A loop tryptophan, next to a helix bearing a lysine and several nonpolar side chains, was the landmark of this site on a DUF2642 domain-containing protein from Paenibacillaceae. The binder was a nanobody, numbered sequentially here rather than by an antibody scheme. All structures and binding effects below were predicted, so experiments might show something different.

Target sequence: MKTSAEIDLLQLKMAVTLQHEVVVKLFTGDMMTGIPKWNKNPKGVQIRTVEGAVWVLLEEIEHVTRIIPFKS

Starting nanobody: EVQLVESGGGLVQPGRSLTLSCAASGFTFSISDMGWYRQAPGKQRELVAAIIDRYIFYADSVKGRFTISRDNAKNSIYLQMNSLRPEDTALYYCAATSFEGLSGDEYWGQGTQVTVSS

In silico complex, binder last:
């Protein structure tokens, strides 16, 4: 299956480092919003939502949208 | 086996400059993201500057005064700190995220102290 994996990875990298929220859509159709953190074992990303932390594998992710804080 | 070794910290007067260095080993440096973080006593660790792929980011508090740079040939990153202020006093950490596996592996140095005081 072909995905935009490199673009999604860059969004996750930026969000982890800059502490931005992401909206993650899974191939199941599920969506979650939270601050991502890298997980070493098992490998993947943990999405820290208001309801709790959700661990996901990178291959489960259909799309990642980074929520950039806006300041004017 | 991963090592991140910071150097270049010290005690300096306000308005002066310092250059921090971080030498890295034990992972594939050229494909890793790198950054500088700092932690003052009683405060949370905060991002100072980062190189993510080819993009560079700075904390608002250091923009225009600090410059991060990367030398892949020396497996090193640097932080040039100009116009230092007392509020820059902190333990400065080099950090890396290696992407050789399926996810990011995070590594941290032991830190180098920067103290800005009269």

Initially, the nanobody's CDR2 lay against the target helix from Leu10 to Leu18, while CDR3 reached the target loop around Trp38. Each candidate was made from, and compared with, the parent sequence, meaning the best design up to that point.

## Candidate 1: I52L/L102I

Ile52 in CDR2 rested on target Lys13, Met14 and Thr17, while Leu102 in CDR3 grazed target Leu58. The candidate ranked far worse and could not be placed reliably on the target. Both substitutions preserved size and hydrophobicity, suggesting that side-chain branching mattered at one or both positions.

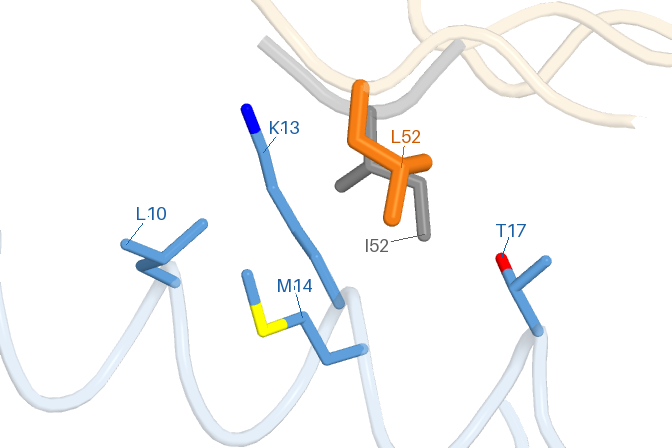
I52L laid onto the parent pose (old side chain gray, new one orange), with target Leu10, Lys13, Met14 and Thr17 in blue. Dashes in these pictures mark polar contacts in a single prediction; the text follows the consensus of the predictions, so the two can differ.

## Candidate 2: D33G/I52L/F99W

Asp33 in CDR1 formed a salt bridge with target Lys13, Ile52 sat on the helix, and Phe99 in CDR3 contacted target Lys13 and Trp38. These substitutions were expected to hurt badly. No dependable complex emerged, and removing a charge partner for the lysine was only one possible cause.

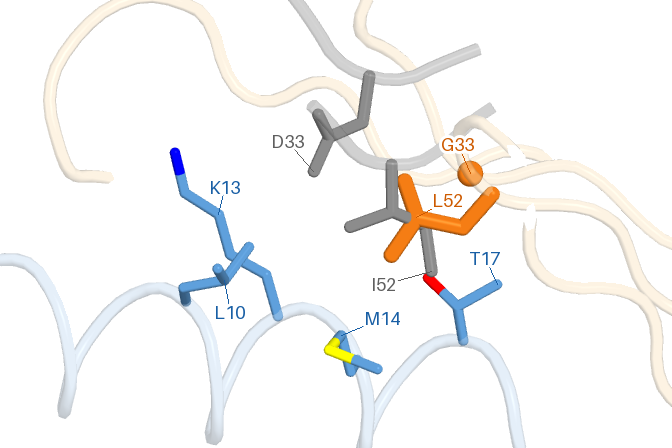
I52L and D33G beside target Leu10, Lys13, Met14 and Thr17.

## Candidate 3: I52P/F99L/G101V

Binder Ile52 and Phe99 both leaned on target Lys13, whereas Gly101 had no consistent contact. The combination was computed to be very unfavorable, with no trustworthy binding geometry. Proline may have distorted CDR2, although either CDR3 substitution could also have contributed.

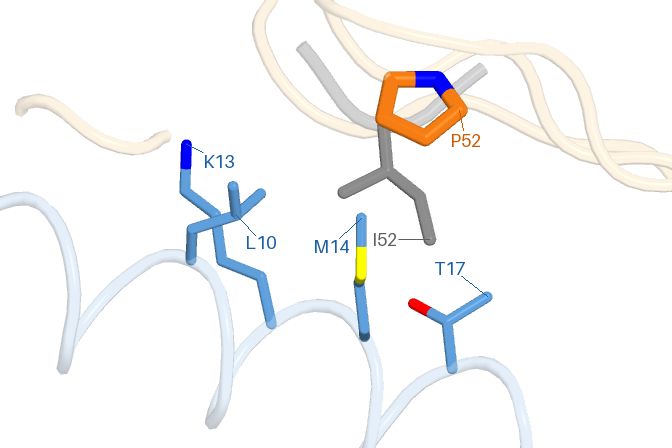
I52P superimposed on the parent pose near target Lys13, Met14 and Thr17.

## Candidate 4: I52Q/F57Y

Binder Ile52 and Phe57 shared target Met14, and Phe57 also covered target Leu18. This pair was expected to reduce affinity sharply. Its placement was uncertain, but an added amide and hydroxyl plausibly suited this largely nonpolar patch poorly.

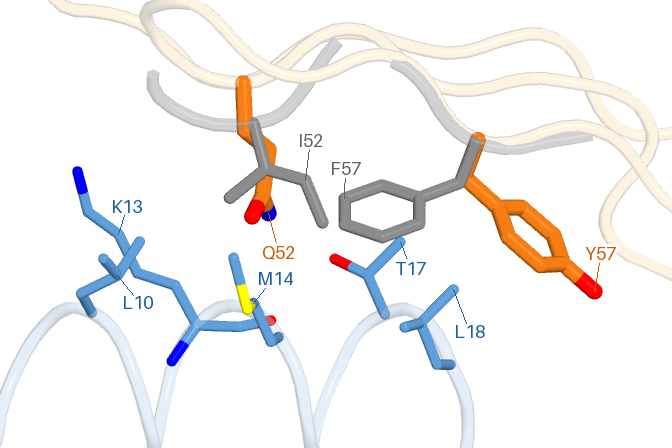
I52Q/F57Y overlaid on the parent pose, with target Met14, Thr17 and Leu18.

## Candidate 5: G104W/E106Y

In CDR3, Gly104 brushed target Trp38 and Glu106 lay against it. The candidate ranked much worse, and its orientation was unresolved. Two new aromatic rings may have been hard for the loop to accommodate.

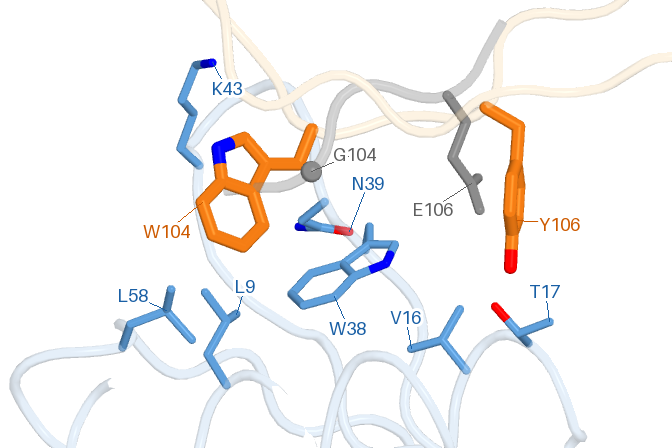
G104W/E106Y laid onto the parent pose near target Trp38, Asn39 and Lys43.

## Candidate 6: T97A/G101A

Binder Thr97 only skimmed target Trp38, and Gly101 had no regular partner. The two alanines were computed to be strongly unfavorable, leaving no reliable complex. Such sparse contacts did not explain the result; a change in CDR3 shape was one possibility.

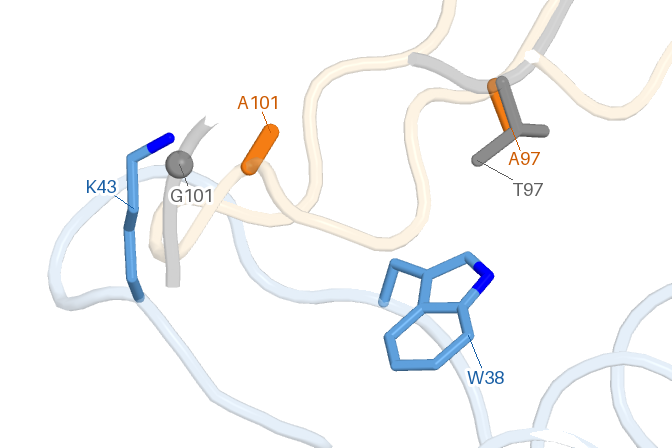
T97A/G101A overlaid on the parent pose, with target Trp38 and Lys43.

## Candidate 7: F99W/G101L

Binder Phe99 touched target Lys13 and Trp38, while Gly101 made no lasting contact. Enlarging both was expected to hurt severely, and no convincing pose was found. Every replacement of Gly101 so far had accompanied a large drop, hinting that the loop needed glycine's backbone freedom.

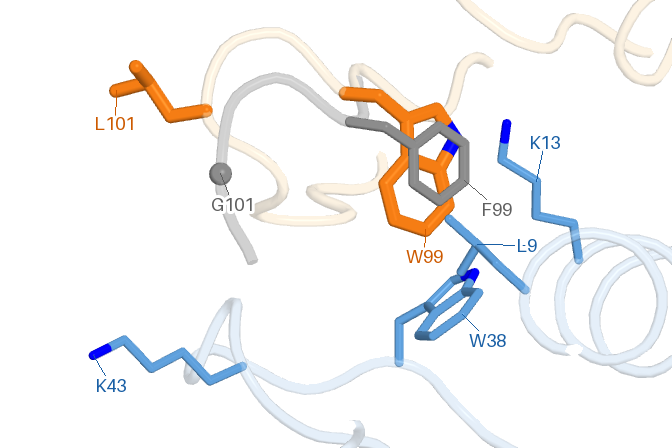
F99W/G101L with target Leu9, Lys13, Trp38 and Lys43.

## Candidate 8: D53E/S103G

Binder Asp53 paired with target Lys13 and touched Leu10. Binder Ser103 lay on target Lys43 and Gly44, hydrogen bonding to the latter's backbone. The candidate ranked better and became the parent sequence.

Glu53 kept the old contacts and added a salt bridge to target Lys2, probably through its longer reach. Gly103 lost the hydrogen bond and only grazed target Trp38, Lys43 and Leu58. The extra bridge was a plausible source of the gain, but neither substitution was tested alone.

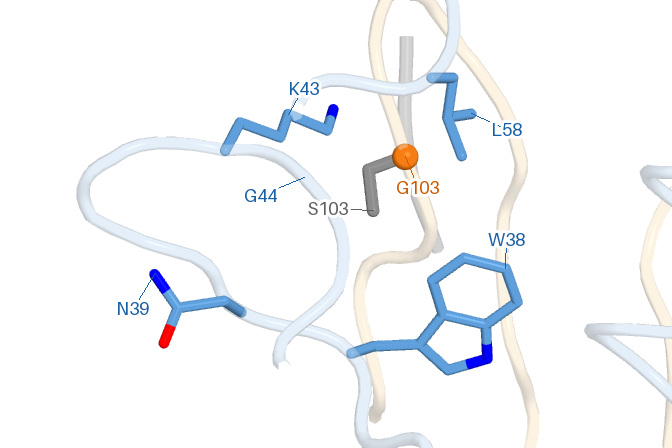
S103G near target Trp38, Lys43, Gly44 and Leu58.

## Candidate 9: L102N/G104R

Binder Leu102 lightly touched target Lys43, Gly44 and Leu58, and Gly104 brushed target Trp38 and Lys43. The pair was expected to reduce affinity.

Arg104 settled on target Trp38 and Pro42 and hydrogen bonded to the Asn39 backbone, but Asn102 scarcely reached target Pro42. Binder Asp105 lost a salt bridge to target Lys43, and binder Glu106 left target Trp38. Those losses, or the missing leucine, may have outweighed the arginine's contacts.

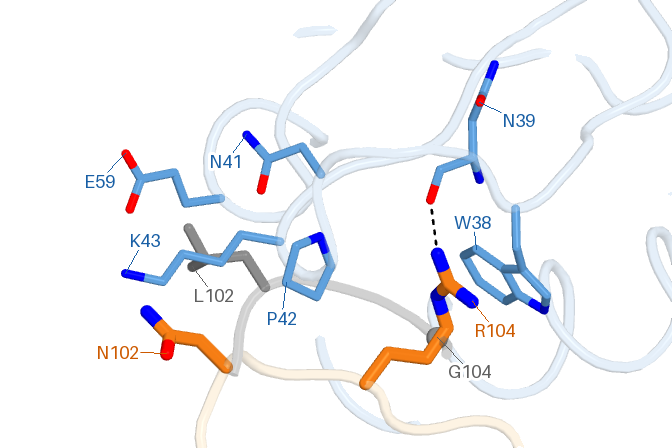
G104R and L102N with target Trp38, Asn39, Pro42 and Lys43.

## Candidate 10: F99W/G103Y/G104R

Binder Phe99 rested on target Lys13 and Trp38, while both glycines made only glancing contacts, including target Trp38 and Lys43. Together the substitutions were computed to be favorable, and all three were carried forward.

Trp99 spanned target Leu9, Lys13, Trp38 and Leu58, and Tyr103 covered target Pro42 and Lys43. Arg104 lay on target Trp38 and Pro42, hydrogen bonded to the backbones of Asn39 and Asn41, and made a backbone-to-backbone bond with Pro42. Binder Leu102 now engaged target Leu58 and Glu59. The binder's Asp105 and Glu106 contacts disappeared again, but the broader packing apparently compensated.

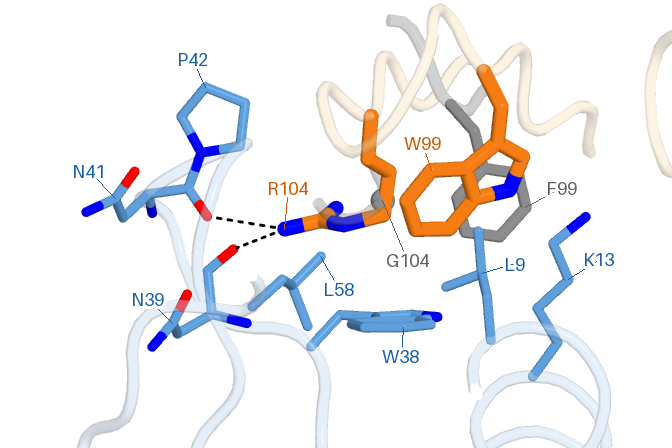
F99W and G104R among target Leu9, Lys13, Trp38, Pro42 and Leu58.

## Candidate 11: E53A/R104Y

Binder Glu53 bridged target Lys2 and Lys13, and Arg104 held the target loop. The result ranked far worse than the new parent sequence.

Ala53 lost both bridges. Tyr104 still contacted target Trp38 and hydrogen bonded to the loop, but binder Tyr103 lost its packing. Binder Asp105 regained target Lys43, which seemingly could not offset losses on both sides of the site.

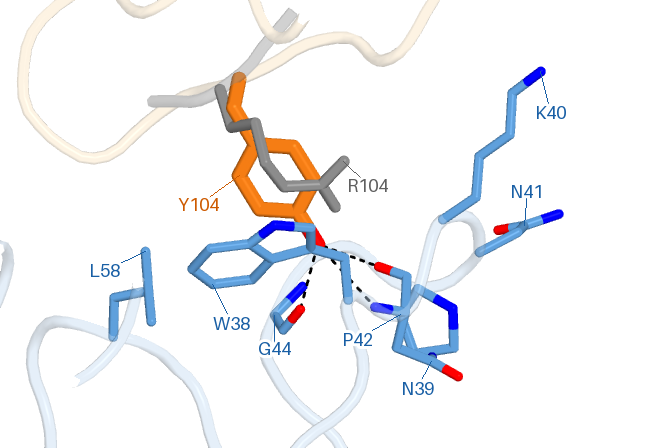
R104Y beside target Trp38, Asn39, Pro42 and Gly44.

## Candidate 12: D33T/A50V/G101I

Binder Asp33 paired with target Lys13, while Ala50 and Gly101 just reached target Thr17 and Leu9, respectively. This set was expected to hurt greatly and gave no credible pose. Charge loss, crowding or a stiffer CDR3 could each have been responsible.

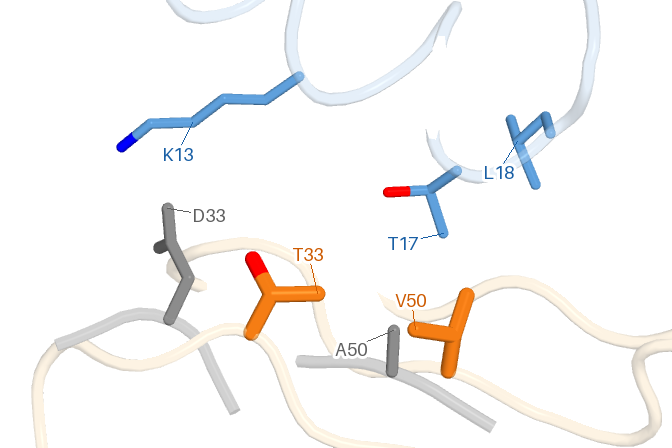
A50V and D33T facing target Lys13, Thr17 and Leu18.

## Candidate 13: R54Y/R104K

Binder Arg54 sat near the like charge of target Lys2, and Arg104 lay on target Trp38 and Pro42. The ranking was essentially unchanged, so the parent sequence stayed.

Tyr54 grazed target Lys2. Lys104 kept the packing and bonded to the backbones of target Asn41, Pro42 and Gly44, while binder Glu106 returned to target Trp38. Lysine, also long and positive, appeared to be a workable stand-in, though opposing effects could have cancelled.

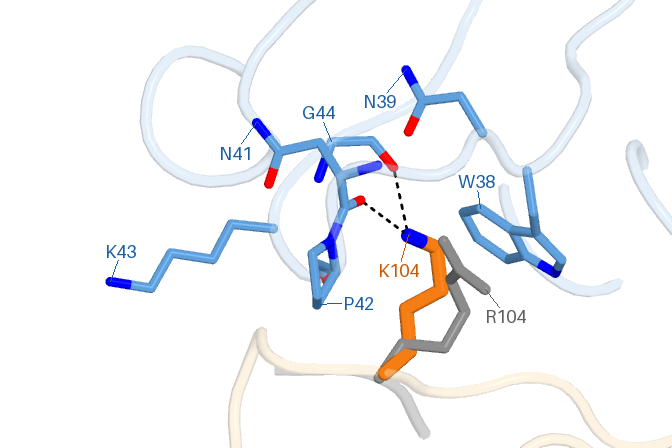
R104K with target Trp38, Asn41, Pro42 and Gly44.

## Candidate 14: I52Q/E53G

Binder Ile52 contacted target Lys13, Met14 and Thr17, and Glu53 paired with target Lys2 and Lys13. Replacing both was computed to be highly unfavorable.

Gln52 only skimmed the helix, Gly53 had no stable contact, and binder Tyr55 lost target Leu10. Although binder Phe57 gained target Thr17, losing packing and salt bridges together probably loosened CDR2.

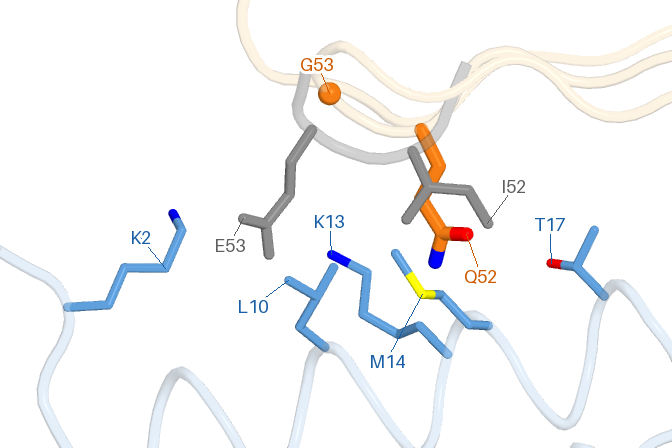
I52Q/E53G near target Lys2, Leu10, Lys13, Met14 and Thr17.

## Candidate 15: R54D/F57M

Binder Arg54 was still close to target Lys2, and Phe57 covered target Met14 and Leu18. Expected to enhance affinity, this candidate became the parent sequence.

Asp54 made no persistent contact, so any benefit there may have come from relieving repulsion. Flexible, nonpolar Met57 fitted against target Met14, Thr17 and Leu18, while binder Ile52 gave up its contact with that threonine. The two contributions could not be separated.

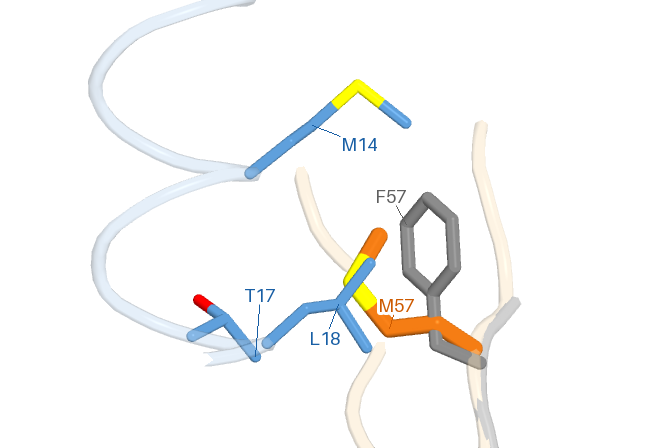
F57M against target Met14, Thr17 and Leu18.

## Candidate 16: W99F/R104H

Binder Trp99 touched target Leu9, Lys13, Trp38 and Leu58, and Arg104 bonded to the target loop's backbone. The candidate ranked much worse.

Phe99 no longer reached target Leu58. His104 kept the packing and several hydrogen bonds, though none to target Asn39. These modest changes did not fully explain the drop; the smaller ring at 99 and histidine's mostly neutral state may both have mattered.

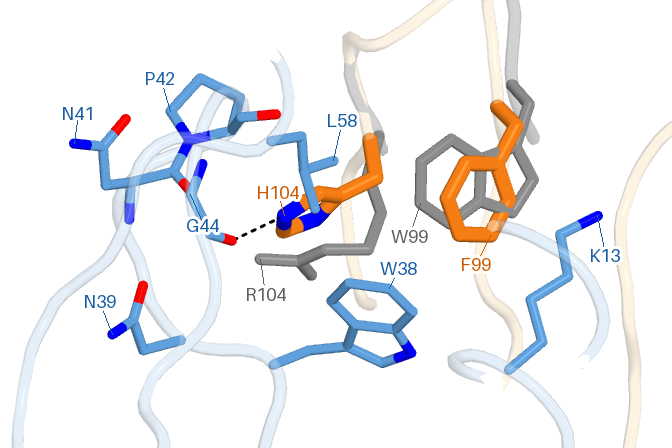
R104H and W99F with target Lys13, Trp38, Asn39, Pro42 and Leu58.

## Candidate 17: Y103P/R104G

Binder Tyr103 covered target Pro42 and Lys43, while Arg104 supplied packing and hydrogen bonds alongside it. The substitutions were expected to reduce affinity substantially.

Pro103 met target Trp38 and Lys40 instead, and Gly104 made no sustained contact. Binder Trp99 lost target Leu58, and binder Leu102 lost target Glu59, suggesting that the disruption spread along CDR3.

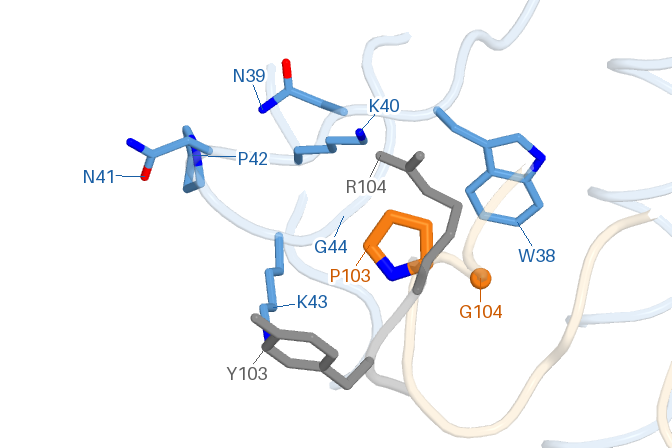
R104G and Y103P beside target Trp38, Lys40, Pro42 and Lys43.

## The final design and what the target wanted

Candidate 15 was the best overall. It carried D53E/R54D/F57M/F99W/S103Y/G104R, ranked far better than the start, and had a confidently predicted interface.

Final nanobody: EVQLVESGGGLVQPGRSLTLSCAASGFTFSISDMGWYRQAPGKQRELVAAIIEDYIMYADSVKGRFTISRDNAKNSIYLQMNSLRPEDTALYYCAATSWEGLYRDEYWGQGTQVTVSS

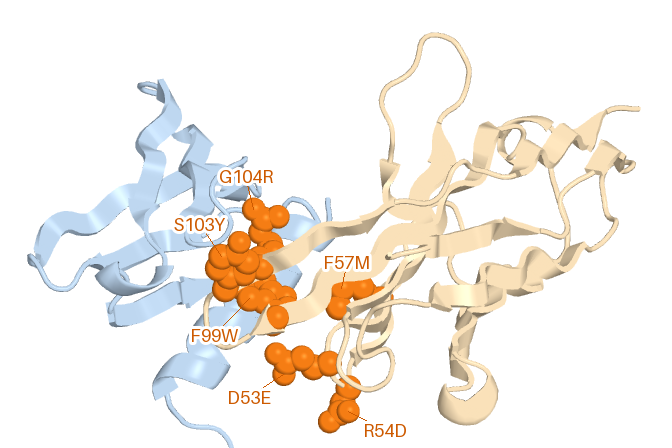
The final complex, with the target pale blue, the binder pale orange and side chains that differ from the start as orange spheres.

Along the helix, the predictions favored acidic binder residues at 33 and 53 around target Lys13, with glutamate at 53 also reaching target Lys2. Binder Leu47, Ile52, Tyr55 and Met57 supplied a largely nonpolar surface for target Leu10, Lys13, Met14, Thr17 and Leu18.

In CDR3, they favored a large aromatic at 99, leucine at 102, tyrosine at 103 and a long positive side chain at 104, able to lie on target Trp38 while bonding to the loop backbone. Context mattered, since F99W and G104R each also appeared in candidates that ranked worse.

The predictions argued against removing either acid, replacing Ile52 or Gly101, or stripping the large side chains from 103 and 104. Because every candidate combined substitutions, these preferences were best supported as combinations.